Researcher: The target is the SLAP domain-containing protein from Companilactobacillus keshanensis, possibly just one domain of it, and the binder is a nanobody. Residues in both chains are numbered sequentially.

Target sequence: MIRLQLAPNSDWKNDKKMVLDGVTYYRVSTNAWVKASDVYIYVYNKSKVRVNPDKNTRVIKPTGKLTDRALESSTDWKTDRYATINNEMYYRVSTEGFVKASEVHEYK

Starting nanobody: EVQLVESGGGQVETGGSLRLSCQASGSTFDIKFMAWFRQRPGKEREFVATILTSDGSATYGSSVKGRFTISRDNAKSTVYLQMNSLKPEDTAVYYCYARSILRPSWGQGTQVTVSS

Computed backbone of the complex, before any changes:
Amino acid sequence: MIRLQLAPNSDWKNDKKMVLDGVTYYRVSTNAWVKASDVYIYVYNKSKVRVNPDKNTRVIKPTGKLTDRALESSTDWKTDRYATINNEMYYRVSTEGFVKASEVHEYK
Amino acid sequence: EVQLVESGGGQVETGGSLRLSCQASGSTFDIKFMAWFRQRPGKEREFVATILTSDGSATYGSSVKGRFTISRDNAKSTVYLQMNSLKPEDTAVYYCYARSILRPSWGQGTQVTVSS
């Protein structure tokens, strides 16, 4: 289902959303809310992805920051979640490494 | 929920061209990217092309790059696949794909047959 990552390896479920003065919040317990900008929303999903063949894909952190790492085109990677980062869909390919879902494809 | 309808498939001779269309309807505002896949006889479904809804950037399968072009009309949630210099190995059922964060959507497919 839909989940939040508040900190590395810290997972929470959310059940409600609100917007207050243009800032989005998610409720994680009866009286606890977190800013959307401090977390990312993900869906648990074990799958396998192959990097699309026309170019390498850059790896980002969940914060949206580019790393120096790229995955080589046409290589295969396991993934266990996908998420919205900067309003785009990403697959997780390592503990803190994500690749743009449009630059890979699920296979099998 | 998103519904996808492909059209434009058919029979064409080697070296010919076809243009596939895929119209998305329903809850289309949350689509992050659209794509084409194909399934050749006896083979697994394989990637053909992807296009982002945000900026129109595209990626292609190596066997089709330079011959196929994916494009879209943002206002109408329609994606096209222009297929040029067709070869017999391009014979397949072509599937439209749309990805929102919650779930993928697949079309029913359209047959492309390239004769020698």

Modeller: Everything said here about structure or binding is computed from predicted models; none of it is measured.

Researcher: The first design carries two swaps, K32H in CDR1 and R99L in CDR3. What happens when both go in together?

Modeller: The modelled interface deteriorates, so the start remains the current lead. In the starting design, the binder's K32 hydrogen-bonds to the target's N87 and packs against M89. The binder's R99 hydrogen-bonds to Y82, packs against Y82 and M89, and forms a salt bridge with the target's E106. With both swaps in place, the model no longer settles on a trustworthy placement for the nanobody, so none of those contacts can be relied on. A likely reason is the loss of positive charge: leucine cannot pair with an acidic residue, and histidine is shorter than lysine and usually neutral. The two swaps arrive together, so this design can't say which one matters more.

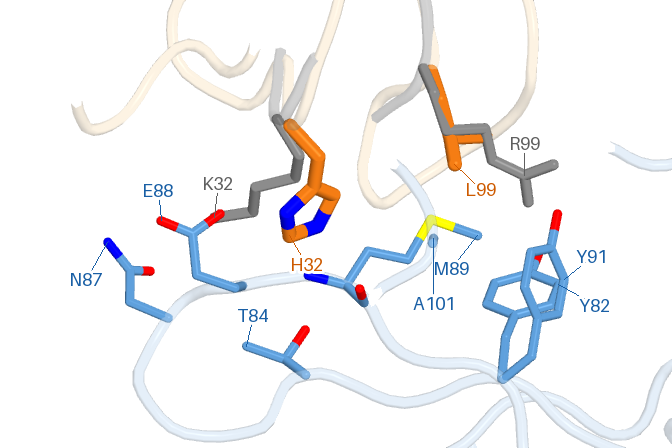
Close-up of K32H and R99L laid onto the earlier design's pose, with the old side chains in gray, the new ones in orange and the target's residues, including N87, M89 and Y82, in blue. Throughout, dashed lines are the polar contacts of just the one model drawn; the text goes by what most predictions agree on, which may be fewer bonds.

Researcher: Now a single swap in CDR2, L52Q, which puts a polar amide where there was a greasy side chain. How does it fare?

Modeller: Predicted binding stays about level, and the current lead is unchanged. L52 packs against the target's S102. Q52 hydrogen-bonds to S102 and E88 instead, and lies against K100. Its neighbor T50 also shifts from packing on S102 to hydrogen-bonding with that residue's backbone. Glutamine probably suits this polar patch well enough to make up for the lost leucine packing, but not to do more than that.

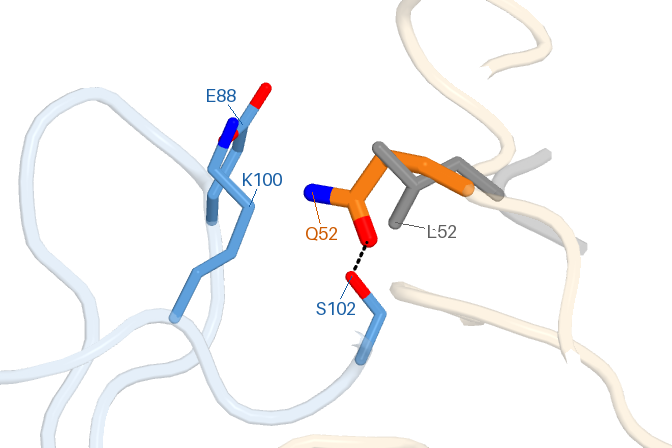
Close-up of L52Q beside the target's E88, K100 and S102.

Researcher: Next is S100T in CDR3, which adds one methyl group and keeps the hydroxyl. Does so small a change register?

Modeller: Hardly: the modelled interface neither gains nor loses to any real degree, and the current lead stays. S100 only grazes the target's M89, and T100 does the same. The two side chains are close in size and polarity, which probably explains why so little changes.

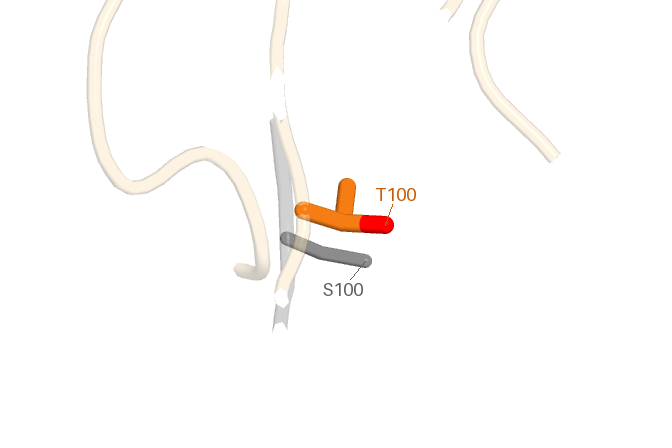
Close-up of S100T, with no target residue near enough to be drawn.

Researcher: Back to position 52, this time with L52E. The side chain is about as long as glutamine's but carries a negative charge. Does the charge matter?

Modeller: Not visibly, since this design is predicted to bind about as well as the current lead, which is kept. E52 both packs against the target's S102 and hydrogen-bonds to it, and T50 again picks up a hydrogen bond to the S102 backbone. Against that, E52 sits near the target's E88, and two negative charges repel. The new hydrogen bonds may be offsetting that repulsion.

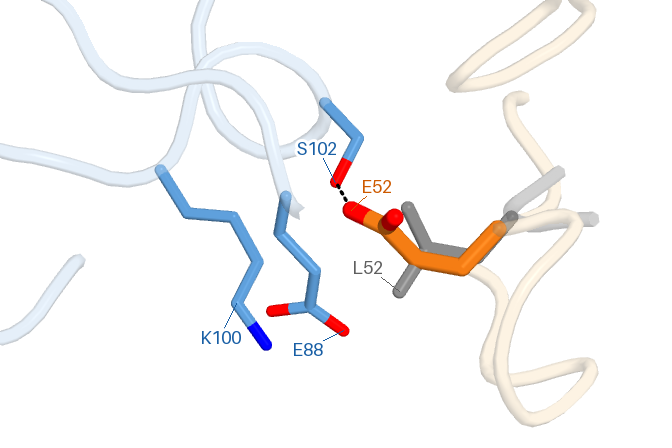
Close-up of L52E beside the target's E88, K100 and S102.

Researcher: One position along in CDR2, T53I trades a small polar residue for a branched hydrophobic one. What does the model make of it?

Modeller: This swap is predicted to strengthen binding, and the design carrying I53 becomes the current lead. The contacts don't say why. Neither T53 nor I53 holds a steady contact with the target, so any benefit has to be indirect, and nothing in the modelled interface shows a route for it.

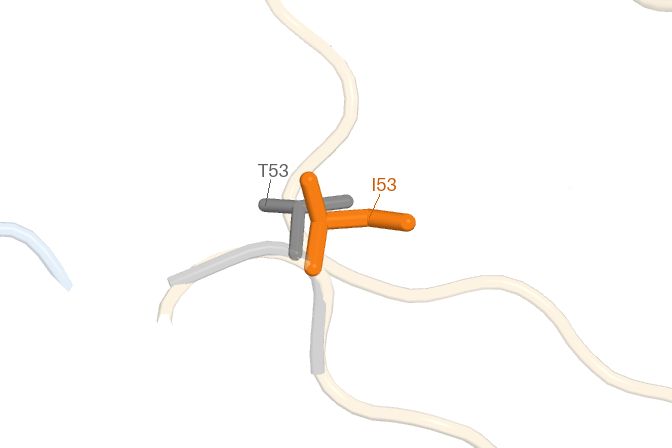
Close-up of T53I, with no target residue near enough to be drawn.

Researcher: On top of T53I, the next design pairs L52I in CDR2 with R99Y in CDR3. Tyrosine is large and can still hydrogen-bond. Is that enough at 99?

Modeller: The pair is expected to reduce affinity by a wide margin, so the T53I design stays in front. In that design L52 packs against the target's E88, while R99 still bonds to Y82, packs on Y82 and M89, and pairs with E106. With I52 and Y99 the predicted placement falls apart. Tyrosine has an aromatic ring and a hydroxyl but no positive charge to offer E106, which may be the costly part. L52I is the milder change on paper, yet this design can't clear it of blame.

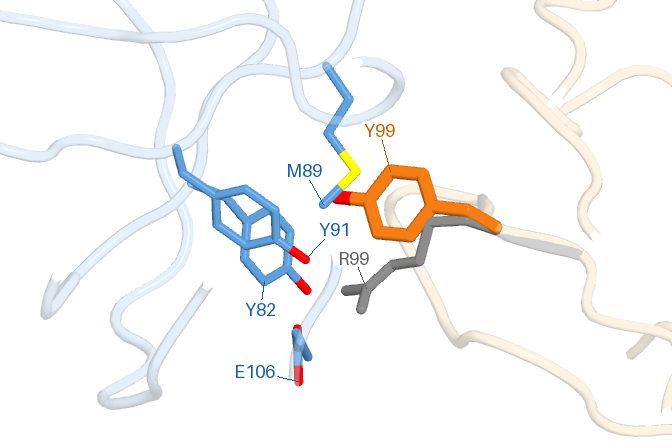
Close-up of R99Y laid onto the earlier design's pose, near the target's Y82, M89, Y91 and E106.

Researcher: T59L sits at the far end of CDR2 and swaps a hydroxyl for a larger, greasy side chain. How does that go?

Modeller: The modelled interface deteriorates sharply, and the current lead stands. T59 hydrogen-bonds to the target's N52 and packs against D54. Once leucine is there, the model finds no dependable placement. Leucine can't hydrogen-bond through its side chain and gains little beside an acidic residue, so it is probably a poor match for those two neighbors.

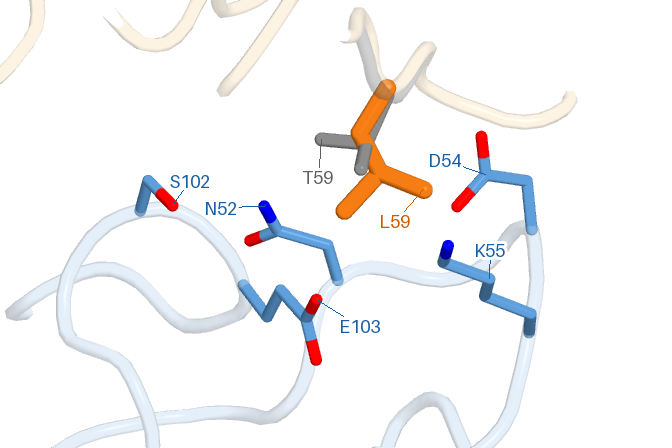
Close-up of T59L laid onto the earlier design's pose, near the target's N52, D54 and S102.

Researcher: In CDR1, F33L keeps the side chain hydrophobic but drops the aromatic ring. Does the interface need the ring?

Modeller: Predicted binding comes out roughly even, and the current lead is retained, but the nanobody lands in a different pose. F33 packs against the target's A101 and S102, while L33 packs against P53. So this isn't a clean replacement of one side chain by another. Leucine is hydrophobic enough to find a partner in proline, though the level result belongs to the whole new arrangement.

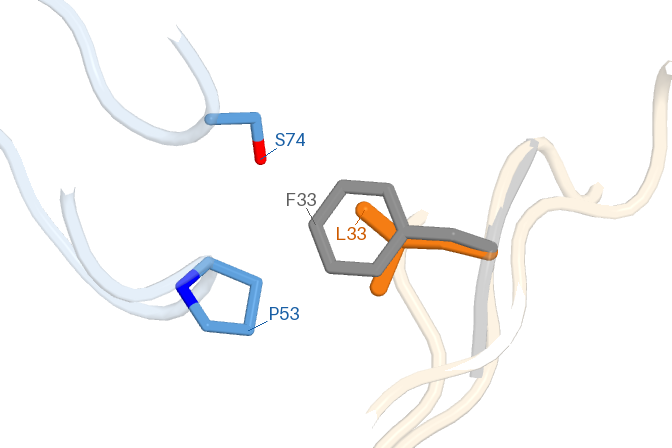
Close-up of F33L with the old binder laid onto the new pose, near the target's P53 and S74.

Researcher: K32 comes up again, now alone, as K32V. What does a short, uncharged side chain do there?

Modeller: It is predicted to bind far worse, and the current lead doesn't change. In that lead, K32 hydrogen-bonds to both the side chain and the backbone of the target's N87 and packs on M89. With V32 the placement can no longer be trusted. Valine is shorter and has no polar group at its end, so it probably can't replace lysine's reach toward N87.

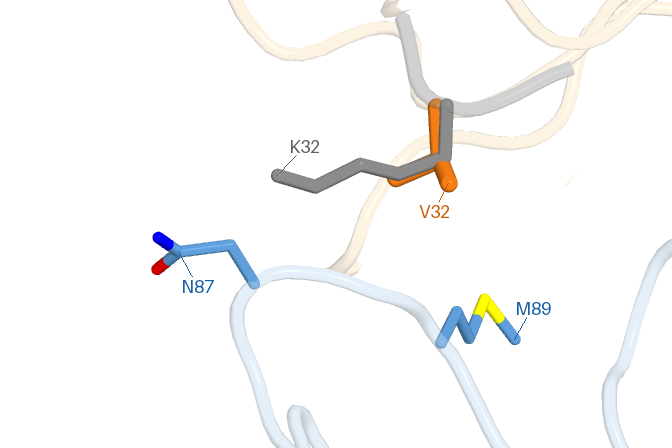
Close-up of K32V near the target's N87 and M89.

Researcher: Then F33I. Isoleucine has the same atoms as leucine in a different branching pattern. Does it behave like F33L?

Modeller: It doesn't: this swap is predicted to weaken binding severely, and the current lead holds. F33's packing against the target's A101 and S102 has no reliable counterpart, because the model can't place the I33 design with confidence. Loss of the ring can't be the whole explanation, since L33 lacks one too and stays level in another pose. The contacts don't show why the two part ways.

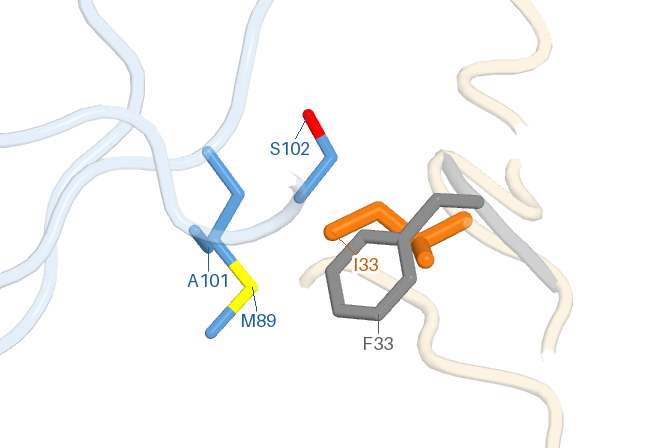
Close-up of F33I laid onto the earlier design's pose, near the target's M89, A101 and S102.

Researcher: And F33R, which brings a long, positively charged side chain to the same spot?

Modeller: Affinity is expected to drop heavily, and the current lead is untouched. Again the phenylalanine packing on the target's A101 and S102 gives way to a pose too uncertain to read. Arginine's charge prefers water or an acidic partner, so it is probably a poor substitute for a greasy ring resting on a small alanine.

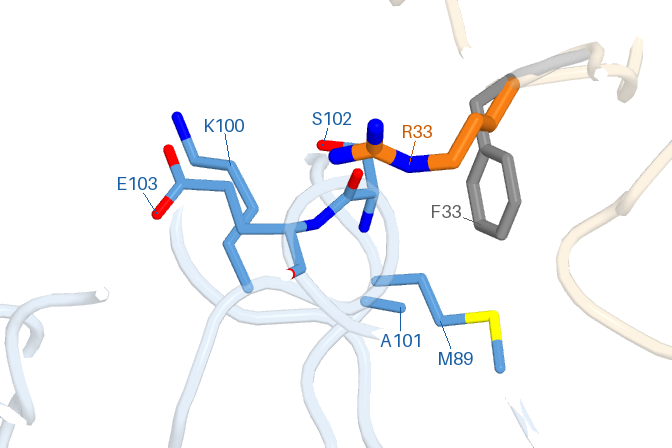
Close-up of F33R laid onto the earlier design's pose, near the target's K100, A101 and S102.

Researcher: R99 returns with R99W, the bulkiest aromatic side chain. Could sheer surface area make up for the charge?

Modeller: The prediction says no. The modelled interface is far poorer, and the current lead remains. R99 is hydrogen-bonded to the target's Y82, packed on Y82 and M89, and salt-bridged to E106, whereas W99 leaves no placement to trust. Tryptophan could in principle stack against a tyrosine, but it is neutral, and the missing partner for E106 is the likeliest weakness.

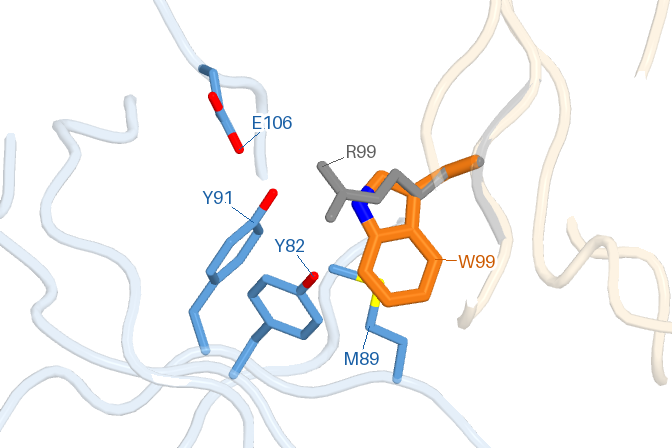
Close-up of R99W laid onto the earlier design's pose, near the target's Y82, M89, Y91 and E106.

Researcher: R99L was tested earlier only alongside K32H. What does it do by itself?

Modeller: On its own it is predicted to weaken binding by a large margin, so the current lead carries on. This separates the two earlier swaps to a degree: losing R99 is enough to undo the predicted placement, with K32 still present. Leucine can pack against the target's M89 in principle, but it offers E106 no charge and Y82 no hydrogen bond.

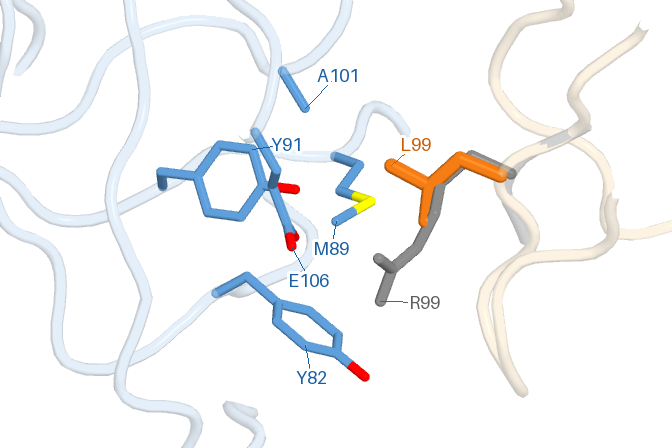
Close-up of R99L laid onto the earlier design's pose, near the target's Y82, M89 and E106.

Researcher: The next design combines K32L in CDR1 with L102I in CDR3. Leucine is longer than valine, so does the extra length help at 32?

Modeller: Not in this pairing, which is predicted to bind far worse; the current lead stays put. K32 gives up its hydrogen bonds to the target's N87 and its packing on M89. L102 contributes a hydrogen bond from its own backbone to Y82. Neither set survives in a believable pose. Since L102I leaves the type of side chain nearly unchanged, the loss of lysine's polar, charged end is the more likely problem, but the two swaps aren't separated.

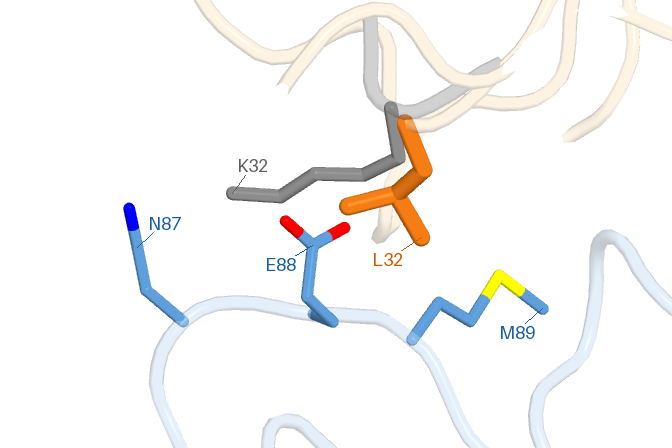
Close-up of K32L laid onto the earlier design's pose, near the target's N87, E88 and M89.

Researcher: A35D places a negative charge at the end of CDR1, where there was a small alanine. What follows?

Modeller: The modelled interface improves, and the design with both T53I and A35D becomes the current lead. D35 itself has no steady contact with the target, as A35 had none. What changes is the pose, which shifts. The binder's F33 now also packs on the target's M89, and F37 moves from H105 to E106 and Y107. In exchange, K32 loses its hydrogen bonds to N87. The added aromatic packing may outweigh those lost bonds, though how D35 brings about the shift isn't visible.

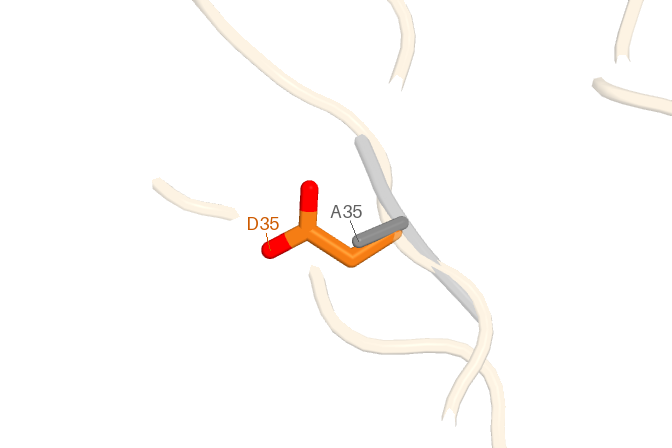
Close-up of A35D with the old binder laid onto the new pose, and no target residue near enough to be drawn.

Researcher: With the pose shifted, R99M tries a long, flexible, uncharged side chain at 99. Does the arginine still matter?

Modeller: It appears to, because the swap is expected to reduce affinity drastically, and the current lead is kept. In the shifted pose, R99 hydrogen-bonds to the target's Y91 and packs against E106. M99 costs the model its confident placement. Methionine is fairly long, so length alone probably isn't what this site asks for; a neutral side chain beside E106 again looks like the weak point.

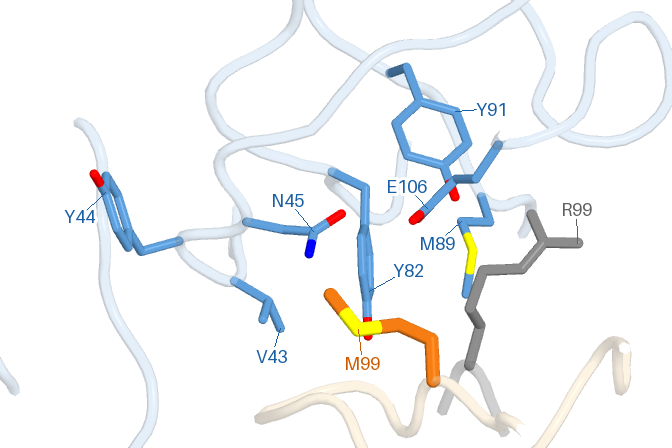
Close-up of R99M laid onto the earlier design's pose, near the target's Y82, Y91 and E106.

Researcher: T59L now comes back, together with F29S in CDR1, on the shifted pose. Same leucine, new surroundings: what does the model predict?

Modeller: This design is predicted to bind better, and it takes over as the current lead, adding S29 and L59 to I53 and D35. In the shifted pose T59 no longer touches the target's N52 or D54; it packs against H105. L59 packs on H105 and P53 as well, and a greasy side chain suits proline. Neither F29 nor S29 keeps a steady contact with the target. L59 may be helping, then, but F29S comes with it, and the share of each is unknown.

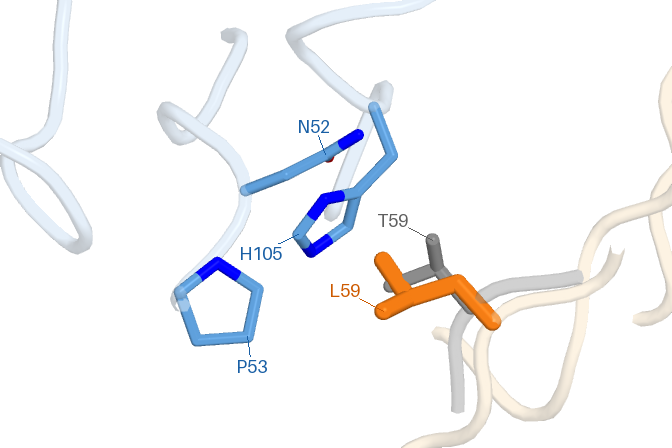
Close-up of T59L near the target's N52, P53 and H105.

Researcher: S100M puts a much longer, hydrophobic side chain at a position where threonine made little difference. Is there room for it?

Modeller: Perhaps not, as the swap is predicted to weaken binding greatly, and the current lead stays. The modelled contact is no help: S100 hydrogen-bonds through its backbone to the target's Y82, and M100 does the same. Methionine's extra bulk may disturb the loop in a way threonine's single methyl does not, but the contacts themselves don't show it.

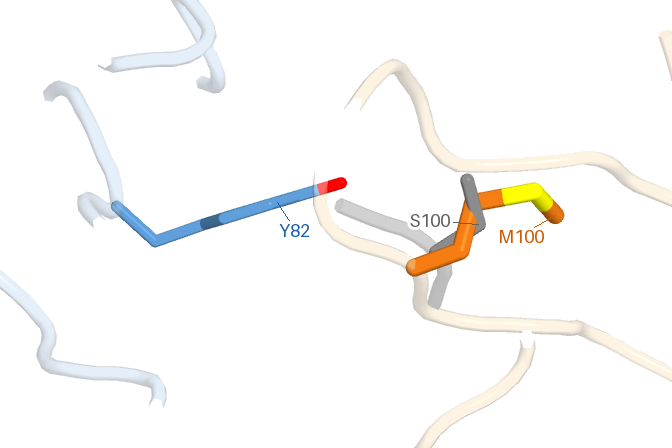
Close-up of S100M near the target's Y82.

Researcher: Next door, I101L exchanges one hydrophobic side chain for another of equal size. Any effect?

Modeller: Next to none: predicted binding is about the same, and the current lead is not replaced. I101 lightly brushes the target's V43, Y82, T84 and M89, and L101 brushes all of these but Y82. With size and greasiness matched and the contacts so light, there is probably little to win or lose here.

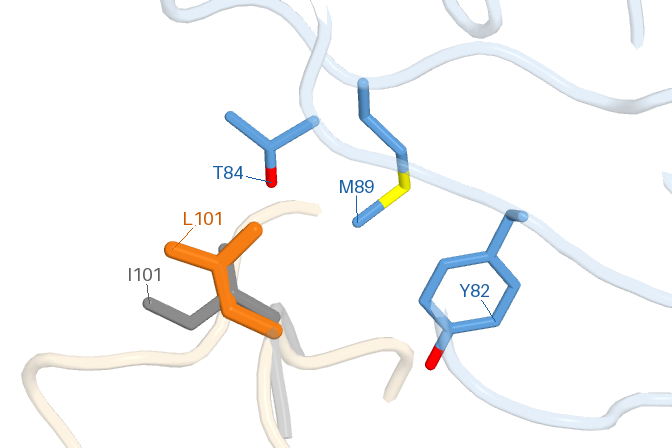
Close-up of I101L near the target's Y82, T84 and M89.

Researcher: Which design finishes as the best, and how does it compare with the start?

Modeller: The best is the one carrying F29S, A35D, T53I and T59L. It is predicted to bind far better than the starting nanobody, with moderate confidence in its modelled interface.

Final nanobody: EVQLVESGGGQVETGGSLRLSCQASGSTSDIKFMDWFRQRPGKEREFVATILISDGSALYGSSVKGRFTISRDNAKSTVYLQMNSLKPEDTAVYYCYARSILRPSWGQGTQVTVSS

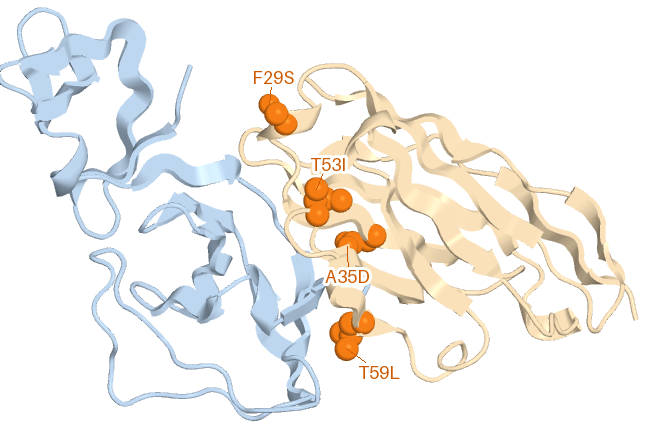
The whole final complex, with the target in pale blue, the binder in pale orange and the side chains that differ from the start as orange spheres.

Researcher: So what does this target want from a binder?

Modeller: Above all, the predictions favor arginine at 99. Leucine, methionine and tryptophan each fail there alone, and tyrosine fails alongside L52I. All are neutral, while the target presents the acidic E106 with tyrosines close by. Lysine wasn't tried, so whether any positive charge would serve is open.

At 33, the predictions favor phenylalanine, which packs on the target's A101 and S102 and, in the final pose, M89. Leucine holds level only by adopting another pose, while isoleucine and arginine are best avoided. At 32, they favor lysine: valine fails alone, and histidine and leucine fail in combinations. Those tests predate the shifted pose, where K32 keeps its packing on M89 but not its bonds to N87.

Researcher: And the more forgiving positions?

Modeller: Position 52 accepts leucine, glutamine or glutamate at little predicted cost, and 101 accepts isoleucine or leucine. Position 100 tolerates serine or threonine, but methionine is one to avoid. Position 59 depends on the pose: leucine does badly beside the target's N52 and D54, yet belongs to a better design when it faces P53 and H105, with F29S sharing the credit.

The framework residues F37 and F47 also pack around the target's H105 and Y107 in the final model, though no swap tests them. Finally, T53I and A35D are both predicted to help without touching the target themselves. Positions away from the contact surface therefore deserve testing too, even when the contacts can't explain the result.